The target is an acyl-CoA thioesterase from a Cloacimonadota bacterium.

Target sequence: MKKIQETHTLALQKLIFGAHLNAANCLFGGHLLSWIDEASAMYAMDIMQTRRILTKKISEVIFINPALLGDMIQFWCKVSKEGNSSLTMELSVITKNVDTRQQREICSCEIVYVAVDELGKPYPWKHLKE

Starting minibinder: MSLRREVLDRMENYDEERLERLVAYLKENGEKVEEEPGPGDGRVITLKPNDPNEDPDDQLDRMARLVLKWEEENQ

Here is the predicted structure of the unmutated complex.
């Protein structure tokens, strides 16, 4: 079976500290959605070589497991499709135990970004990479 | 218990000011790290890979060693 690092690129990792992220605070979905947007947008801007991107679509997000206190939360990205002015990505969020390296899936989704010009109109981004 | 776990357990006991100073030290030593408010009254540290091909475990080990060095120098 392929490991996530063989198919995806790590965008960022997050550590949560403080007076006891309560176990119930297993990172309520709003926080995770915000971080998904942060990680995937950052990765997309790097790929598309522009900061002017708009989120066109975020697929359904199903939370499978909670994030556990004391583990790393990793945001893994994979490009699944490159359009003329768009980029479709698969975003996978996992926890990783820092001792055992055991991984648990939190969620995954598909996200579509569109590169835009200063007027907000779609812009052919692949031309910049060449 | 791993070096990473030991370091993370120590960081859990840091107050906000000490954590901010540690993050500044990590940045000075080349890590792409940011600190921000987290859920509740918690804090979040975000680590970006220095190199997209870097093994995340190597990054964590490097950070852990820097934290220990900082603690030895700054109590």
């Amino acid at each position: 079976m392929k490991k996530i690092q063989e198919t995806h690129t790590l965008a960022l990792q997050k550590l949560i500290f403080g007076a006891h992220l309560n176990a119930a605070n297993c990172l309520f979905g709003g926080h995770l959605l915000s971080w998904i947007d942060e990680a995937s947008a950052m990765y997309a801007m790097d790929i598309m070589q522009t900061r002017r991107i708009l989120t066109k679509k975020i697929s359904e997000v199903i939370f499978i497991n909670p994030a556990l206190l004391g583990d790393m939360i990793q945001f893994w990205c994979k490009v699944s499709k490159e359009g003329n002015s768009s980029l479709t990505m698969e975003l996978s969020v996992i926890t990783k135990n820092v001792d055992t390296r055991q991984q648990r899936e939190i969620c995954s989704c598909e996200i579509v970004y569109v590169a835009v010009d200063e007027l907000g109109k779609p812009y052919p981004w692949k031309h910049l990479k060449e | 218990m791993s070096l990473r776990r030991e370091v993370l357990d120590r960081m859990e006991n840091y107050d906000e000011e000490r954590l901010e100073r540690l993050v500044a030290y990590l940045k000075e030593n080349g890590e792409k790290v940011e600190e921000e408010p987290g859920p509740g009254d918690g804090r979040v540290i975000t680590l970006k890979p220095n190199d997209p091909n870097e093994d995340p475990d190597d990054q964590l080990d490097r950070m852990a060693r820097l934290v220990l060095k900082w603690e030895e120098e700054n109590q």

All structures and changes in binding described here are computed, not measured.

The first mutant combines R4I, L47H and P56G. Binder Arg4 hydrogen-bonds to the target's Val98 backbone but lies near its like-charged Arg101, Leu47 pairs backbones with target Gln13, and Pro56 rests on target Leu10 and Trp76. Checked in silico, the set looks like an upgrade, and it becomes the current lead. Ile4 meets target Leu15 and Val98, His47 adds a hydrogen bond to Gln13, and Gly56 makes little contact. Relief of charge repulsion may contribute, though no substitution is isolated.

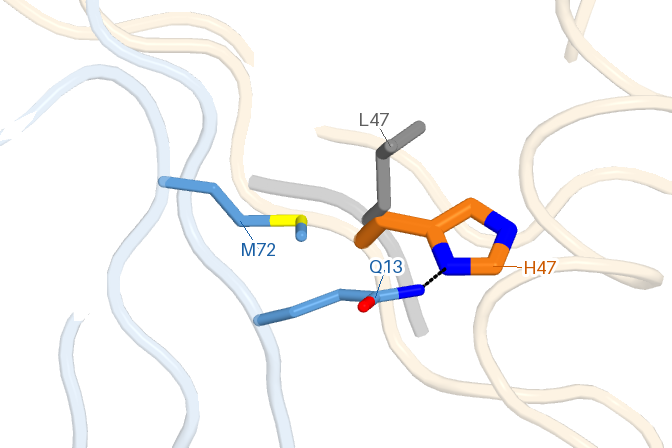
L47H beside target Gln13 and Met72, with the old side chain gray, the new one orange and target residues blue. In every panel, a dashed line is a polar contact in that particular model; a bond that most other predictions lack is treated as absent in the text.

E12D shortens a first-helix side chain that touches target Gly18. It leaves the design an about equally good predicted binder, and is not kept. Asp12 hydrogen-bonds to the Gly18 backbone, apparently an even trade.

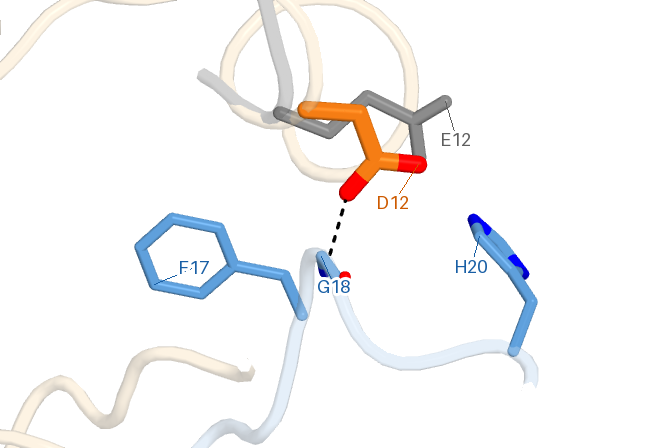
E12D near target Phe17, Gly18 and His20.

R5S, P39S and V44N alter binder Arg5, salt-bridged to target Asp71 and Asp99, and two strand residues lying against target Trp35. For this mutant, predicted binding strength shrinks sharply. Ser5 manages only a hydrogen bond to Asp99, Ser39 grazes target His31, and Asn44 turns to target Ile16. Losing both charge pairing and nonpolar cover for Trp35 probably explains the fall.

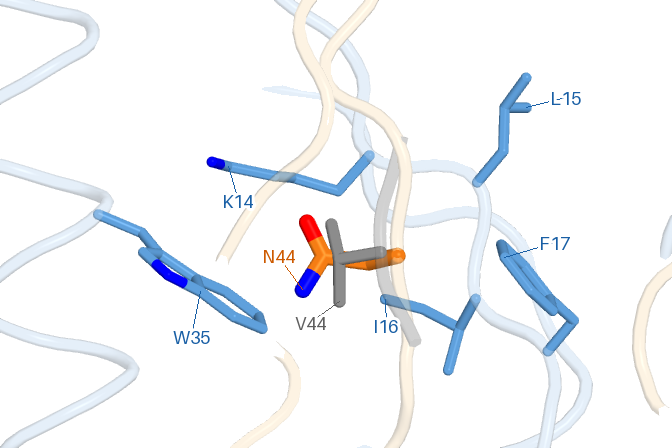
V44N among target Lys14, Ile16 and Trp35.

M11F, T46F and H47R change binder Met11, which touches target Phe17, and Thr46 and His47, second-strand residues hydrogen-bonded to target Lys14 and Gln13. In silico, this looks like a severe downgrade. The model finds no reliable placement for the binder, so crowding of the paired strands is only a conjecture.

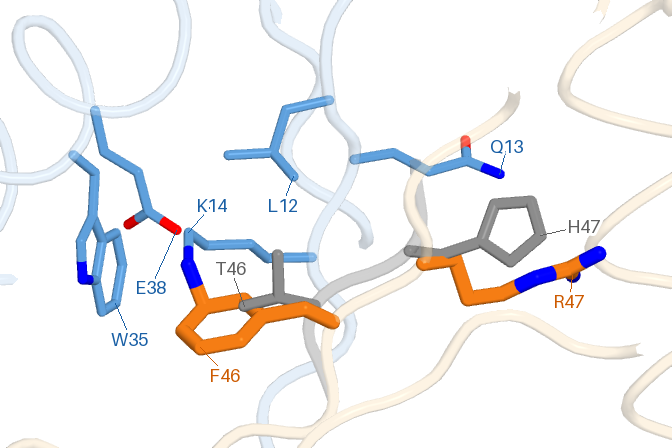
T46F and H47R with target Leu12, Gln13 and Lys14.

L19P, E36F and T46F replace binder Leu19, a helical contact for target Phe17, and both polar partners of target Lys14. They leave the design a far weaker predicted binder. The binder shifts, Pro19 loses contact, Phe36 meets target His31, and Phe46 lies against target Lys14 and Trp35. Phenyl rings cannot replace the lysine's salt bridge and hydrogen bond, and proline may also distort the second helix.

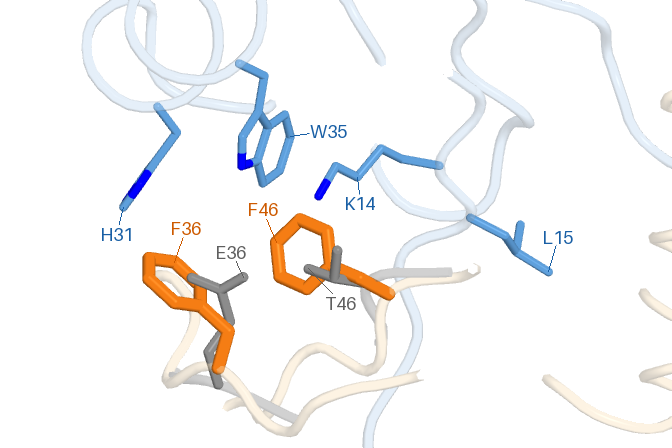
T46F and E36F near target Lys14, His31 and Trp35, with the old binder overlaid on the new pose.

The next mutant carries E12G, R43T and L60P. Binder Glu12 touches target Gly18, Arg43 pairs backbones with target Phe17, and Leu60 covers target Gln13, Leu15 and Met72. Computed binding strength drops steeply. In a shifted pose, Gly12 disengages, Thr43 loses the pairing, and Pro60 keeps only Met72. Glycine and proline both tend to destabilize helices, which may compound these losses.

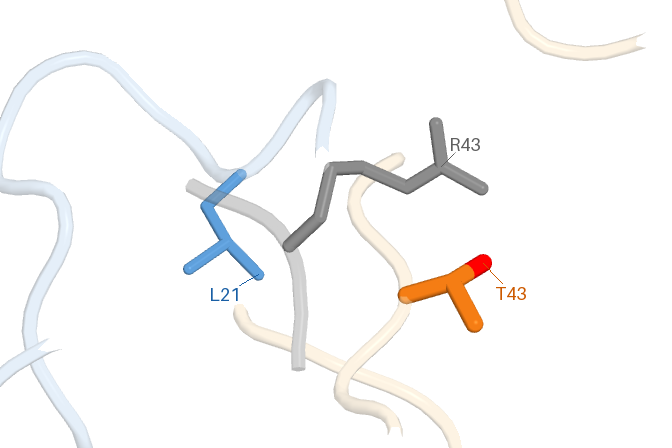
R43T and target Leu21, with the old binder overlaid on the new pose.

L8W, P39R and K48E affect binder Leu8 on target Phe17, Pro39 on target Trp35, and Lys48, which lies along target Leu12 and Met42 and salt-bridges to target Asp46. The calculation points to a major downgrade. Trp8 contacts target Leu15 and Val98 instead, Arg39 only brushes Trp35, and Glu48 retains just Met42. Reversing a charge that faced an aspartate is one plausible cost among several.

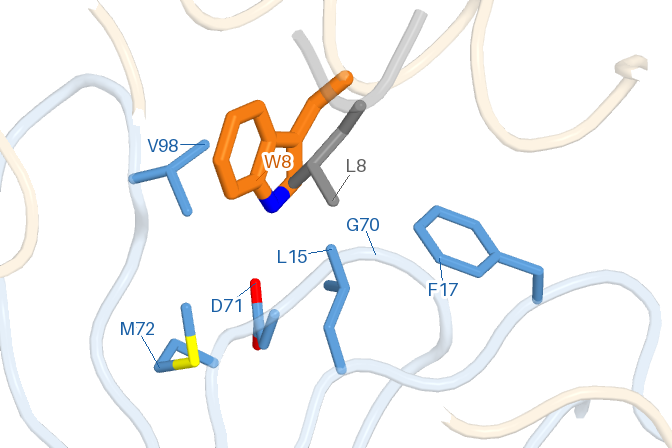
L8W among target Leu15, Phe17 and Val98.

R43N alters the strand residue that pairs with and leans on target Phe17. It leaves the binder about as good by prediction, and the current lead stands. Asn43 preserves both interactions, and binder Gly40 gains backbone pairing with target His20. The main chain seems to matter more here than the charge.

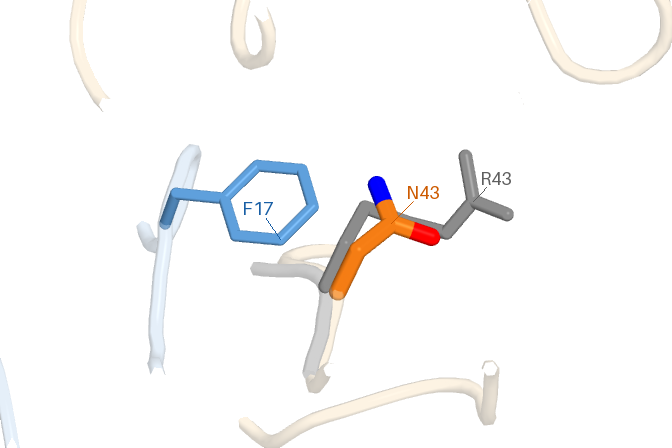
R43N beside target Phe17.

H47L restores the starting residue where histidine engages target Gln13 through both backbone and side chain. For this mutant, predicted binding strength grows, and it becomes the current lead. Leu47 keeps the backbone pairing, binder Gly56 and Gln59 now hydrogen-bond to Gln13, and binder Met63 reaches target Leu15. Leucine may let the third helix settle closer, and the earlier gain evidently came from R4I, P56G or both.

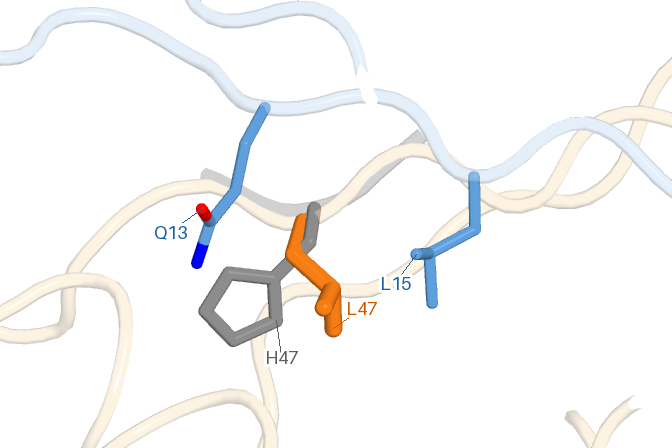
H47L beside target Gln13 and Leu15.

I4R, T46F and P49V change the binder's contacts with target Val98, with Leu12 and Lys14, and with Leu10, respectively. Checked in silico, they look like a large downgrade. No dependable complex emerges to explain it. Every mutant containing T46F fares badly, which casts suspicion on that bulky ring, although it is never tested alone.

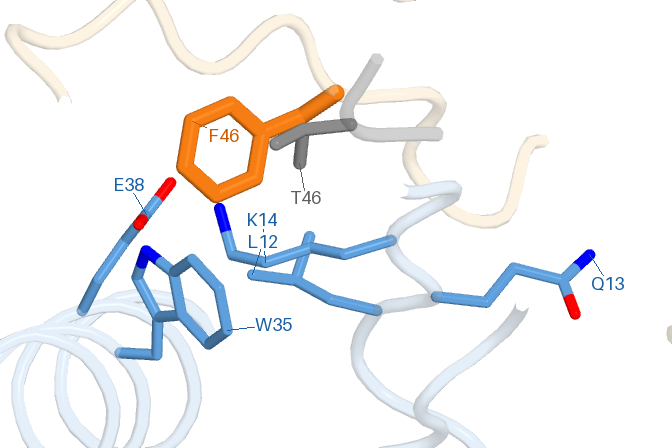
T46F overlaid on the earlier pose, near target Leu12, Lys14 and Trp35.

R43K puts another cation at the strand position facing target Phe17. It leaves an essentially equal binder in the model, and is not adopted. Lys43 keeps the pairing and packing, again suggesting a tolerant position.

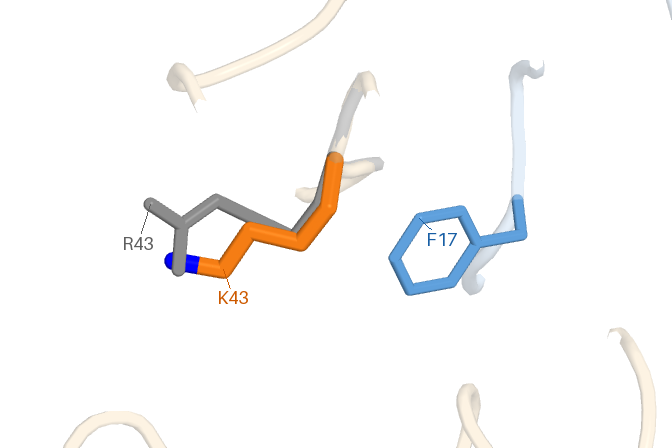
R43K beside target Phe17.

L60Y enlarges the third-helix residue seated on target Gln13, Leu15 and Met72. For this mutant, modelled binding strength shrinks. Tyr60 keeps those neighbors and hydrogen-bonds to the target's Lys14 backbone, but binder Met63 leaves Leu15 and binder Arg5 loses its bridge to target Asp71. Accommodating the ring seems to cost more than the new bond returns.

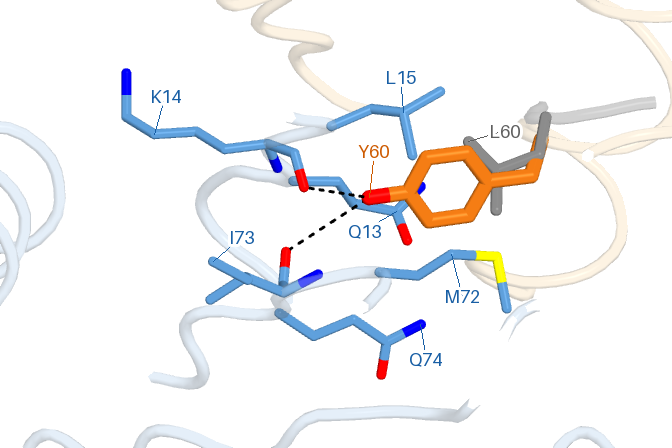
L60Y among target Gln13, Lys14, Leu15 and Met72.

G56L, D57Y and D61Q fall in the same helix, where Gly56 bonds through its backbone to target Gln13, Asp57 pairs with target Lys96 and Arg101, and Asp61 also pairs with Arg101. Computationally, this looks like a steep downgrade. Leu56 and Tyr57 find new packing, and Tyr57 bonds to the target's Asn97 backbone, but Gln61 disengages and the salt bridges vanish. This basic patch probably prefers carboxylates to added bulk.

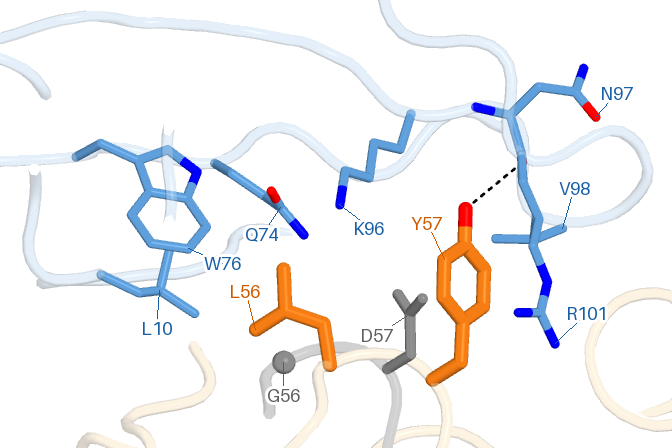
D57Y and G56L near target Leu10, Lys96, Asn97 and Arg101.

L8F puts a ring where the binder's leucine touches target Leu15 and Phe17. It leaves the design a weaker predicted binder. Phe8 additionally reaches target Val98, yet binder Leu19 and Arg43 stop packing against Phe17. The larger side chain appears to disturb the cluster around that target ring.

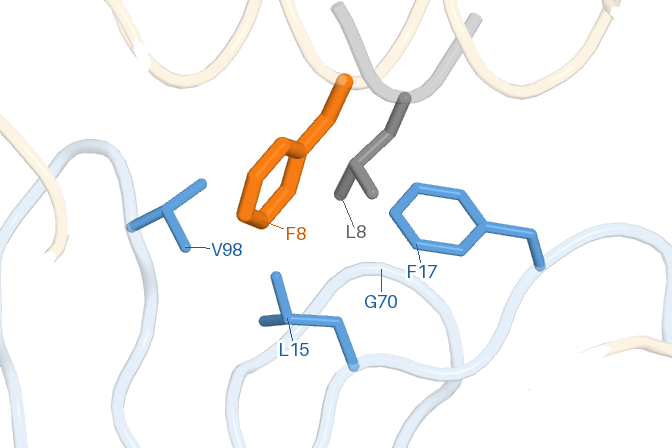
L8F among target Leu15, Phe17 and Val98.

V44W replaces a compact strand residue nestled against target Lys14 and Trp35. Predicted binding strength shrinks greatly. Trp44 extends to target Leu15, Ile16, Leu69 and Ile73, while binder Pro39 loses Trp35. The contacts alone hardly explain so large a fall, but the indole may be too big for the site.

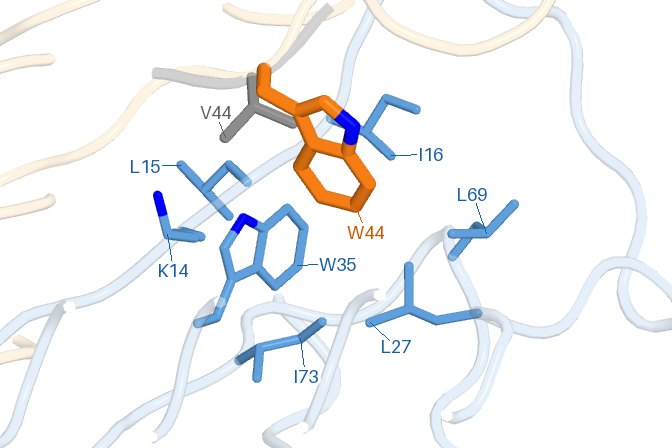
V44W among target Lys14, Ile16, Trp35, Leu69 and Ile73.

L19I, P39H and D61W alter binder Leu19 on target Phe17, Pro39 on target Leu21, His31 and Trp35, and Asp61 opposite target Arg101. In silico, the combination looks like a heavy downgrade. Ile19 loses contact, His39 moves to target Phe28, and Trp61 merely skims Arg101. Lost packing and a lost salt bridge probably share the blame.

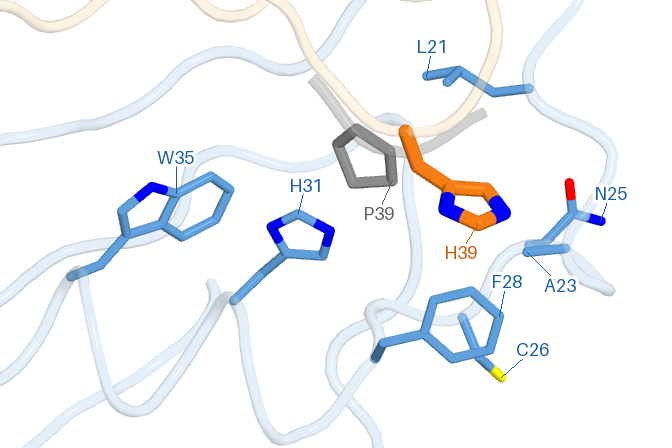
P39H near target Leu21, Phe28, His31 and Trp35.

R5F, L8S and E12D change the first helix where it meets target Asp71, Asp99, Leu15, Phe17 and Gly18. They leave a much weaker predicted binder, with no trustworthy pose to inspect. Since E12D alone was neutral in an earlier lead, removing the binder's Arg5 charge or Leu8 packing is the likelier cause.

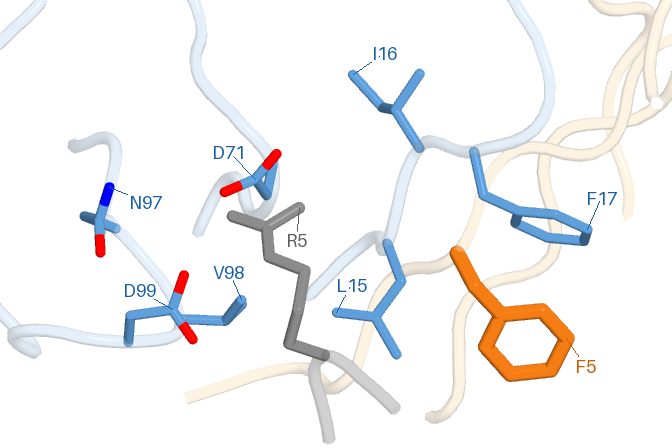
R5F overlaid on the earlier pose, near target Asp71, Val98 and Asp99.

I4W, E12Q and R43Q replace binder Ile4, on target Val98, and two residues touching target Phe17. For this mutant, computed binding strength declines. Trp4 spans target Val98 and Arg101, Gln12 bonds to the target's Gly18 backbone, and Gln43 keeps only its backbone pairing. Binder Ser2 loses its backbone bond to target Asp99, and binder Arg5 its bridge to target Asp71, perhaps because the nearby tryptophan displaces them.

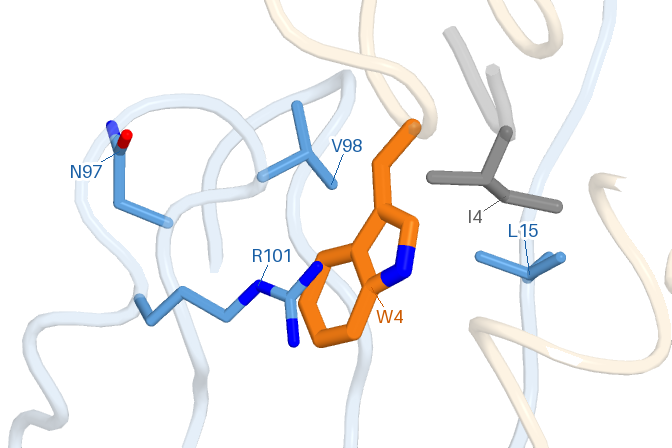
I4W near target Leu15, Val98 and Arg101.

E36Q, R43K and L60E change binder Glu36, salt-bridged to target Lys14, Arg43 on target Phe17, and Leu60 on target Gln13, Leu15 and Met72. Checked in silico, they look like a downgrade. Gln36 offers Lys14 only a hydrogen bond, Lys43 keeps just the backbone pairing, and Glu60 abandons Gln13 and Leu15 for salt bridges to target Lys96 and Arg101. The new ion pairs apparently fail to repay the lost packing and the lost bridge.

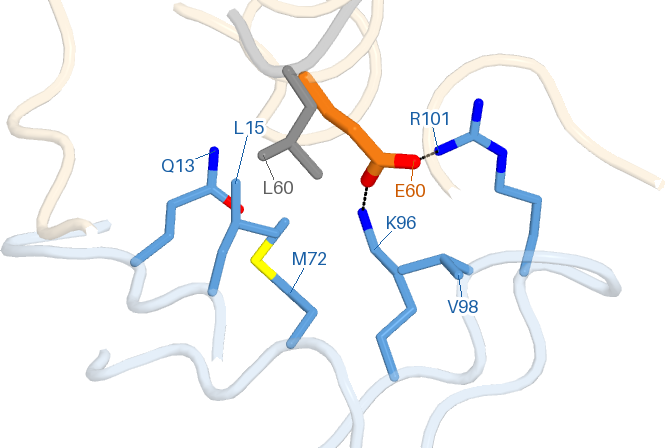
L60E among target Leu15, Met72, Lys96 and Arg101.

The best design overall is the current lead, which carries R4I and P56G and is predicted to bind more strongly than the start, with a confidently modelled interface.

Final sequence: MSLIREVLDRMENYDEERLERLVAYLKENGEKVEEEPGPGDGRVITLKPNDPNEDGDDQLDRMARLVLKWEEENQ

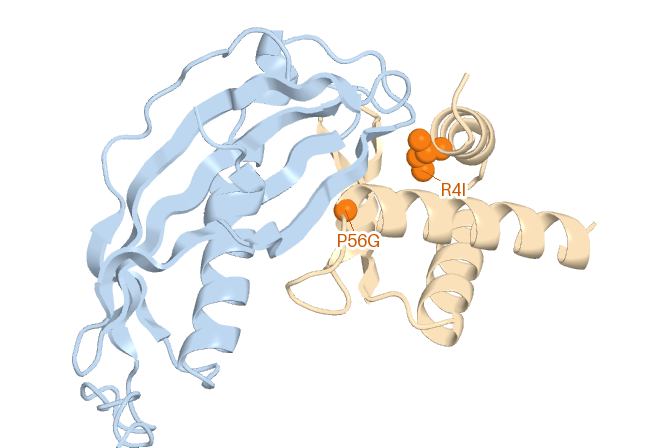
The final complex, with the target pale blue, the binder pale orange and the substitutions R4I and P56G as orange spheres.

The predictions favor a binder strand whose positions 43, 45 and 47 pair backbones with target Phe17, Leu15 and Gln13. Position 43 accepts arginine, lysine or asparagine, while 47 does better with leucine than histidine. Around this strand they favor moderately sized nonpolar side chains: binder Leu8, Met11 and Leu19 around target Phe17, Pro39 and Val44 against target Trp35, and Leu60 over target Leu15 and Met72. Binder Ile4 and Gly56 are supported as a pair.

The favored polar contacts match the target's charges: binder Arg5 with target Asp71 and Asp99, Glu36 and Thr46 with target Lys14, Lys48 with target Asp46, and Asp57 and Asp61 with the target's Lys96 and Arg101 patch, although this evidence comes from combined substitutions. The predictions disfavor aromatic bulk at binder positions 8, 44 and 60, and probably 46, as well as new prolines within helices and extra contacts bought at the expense of existing ones.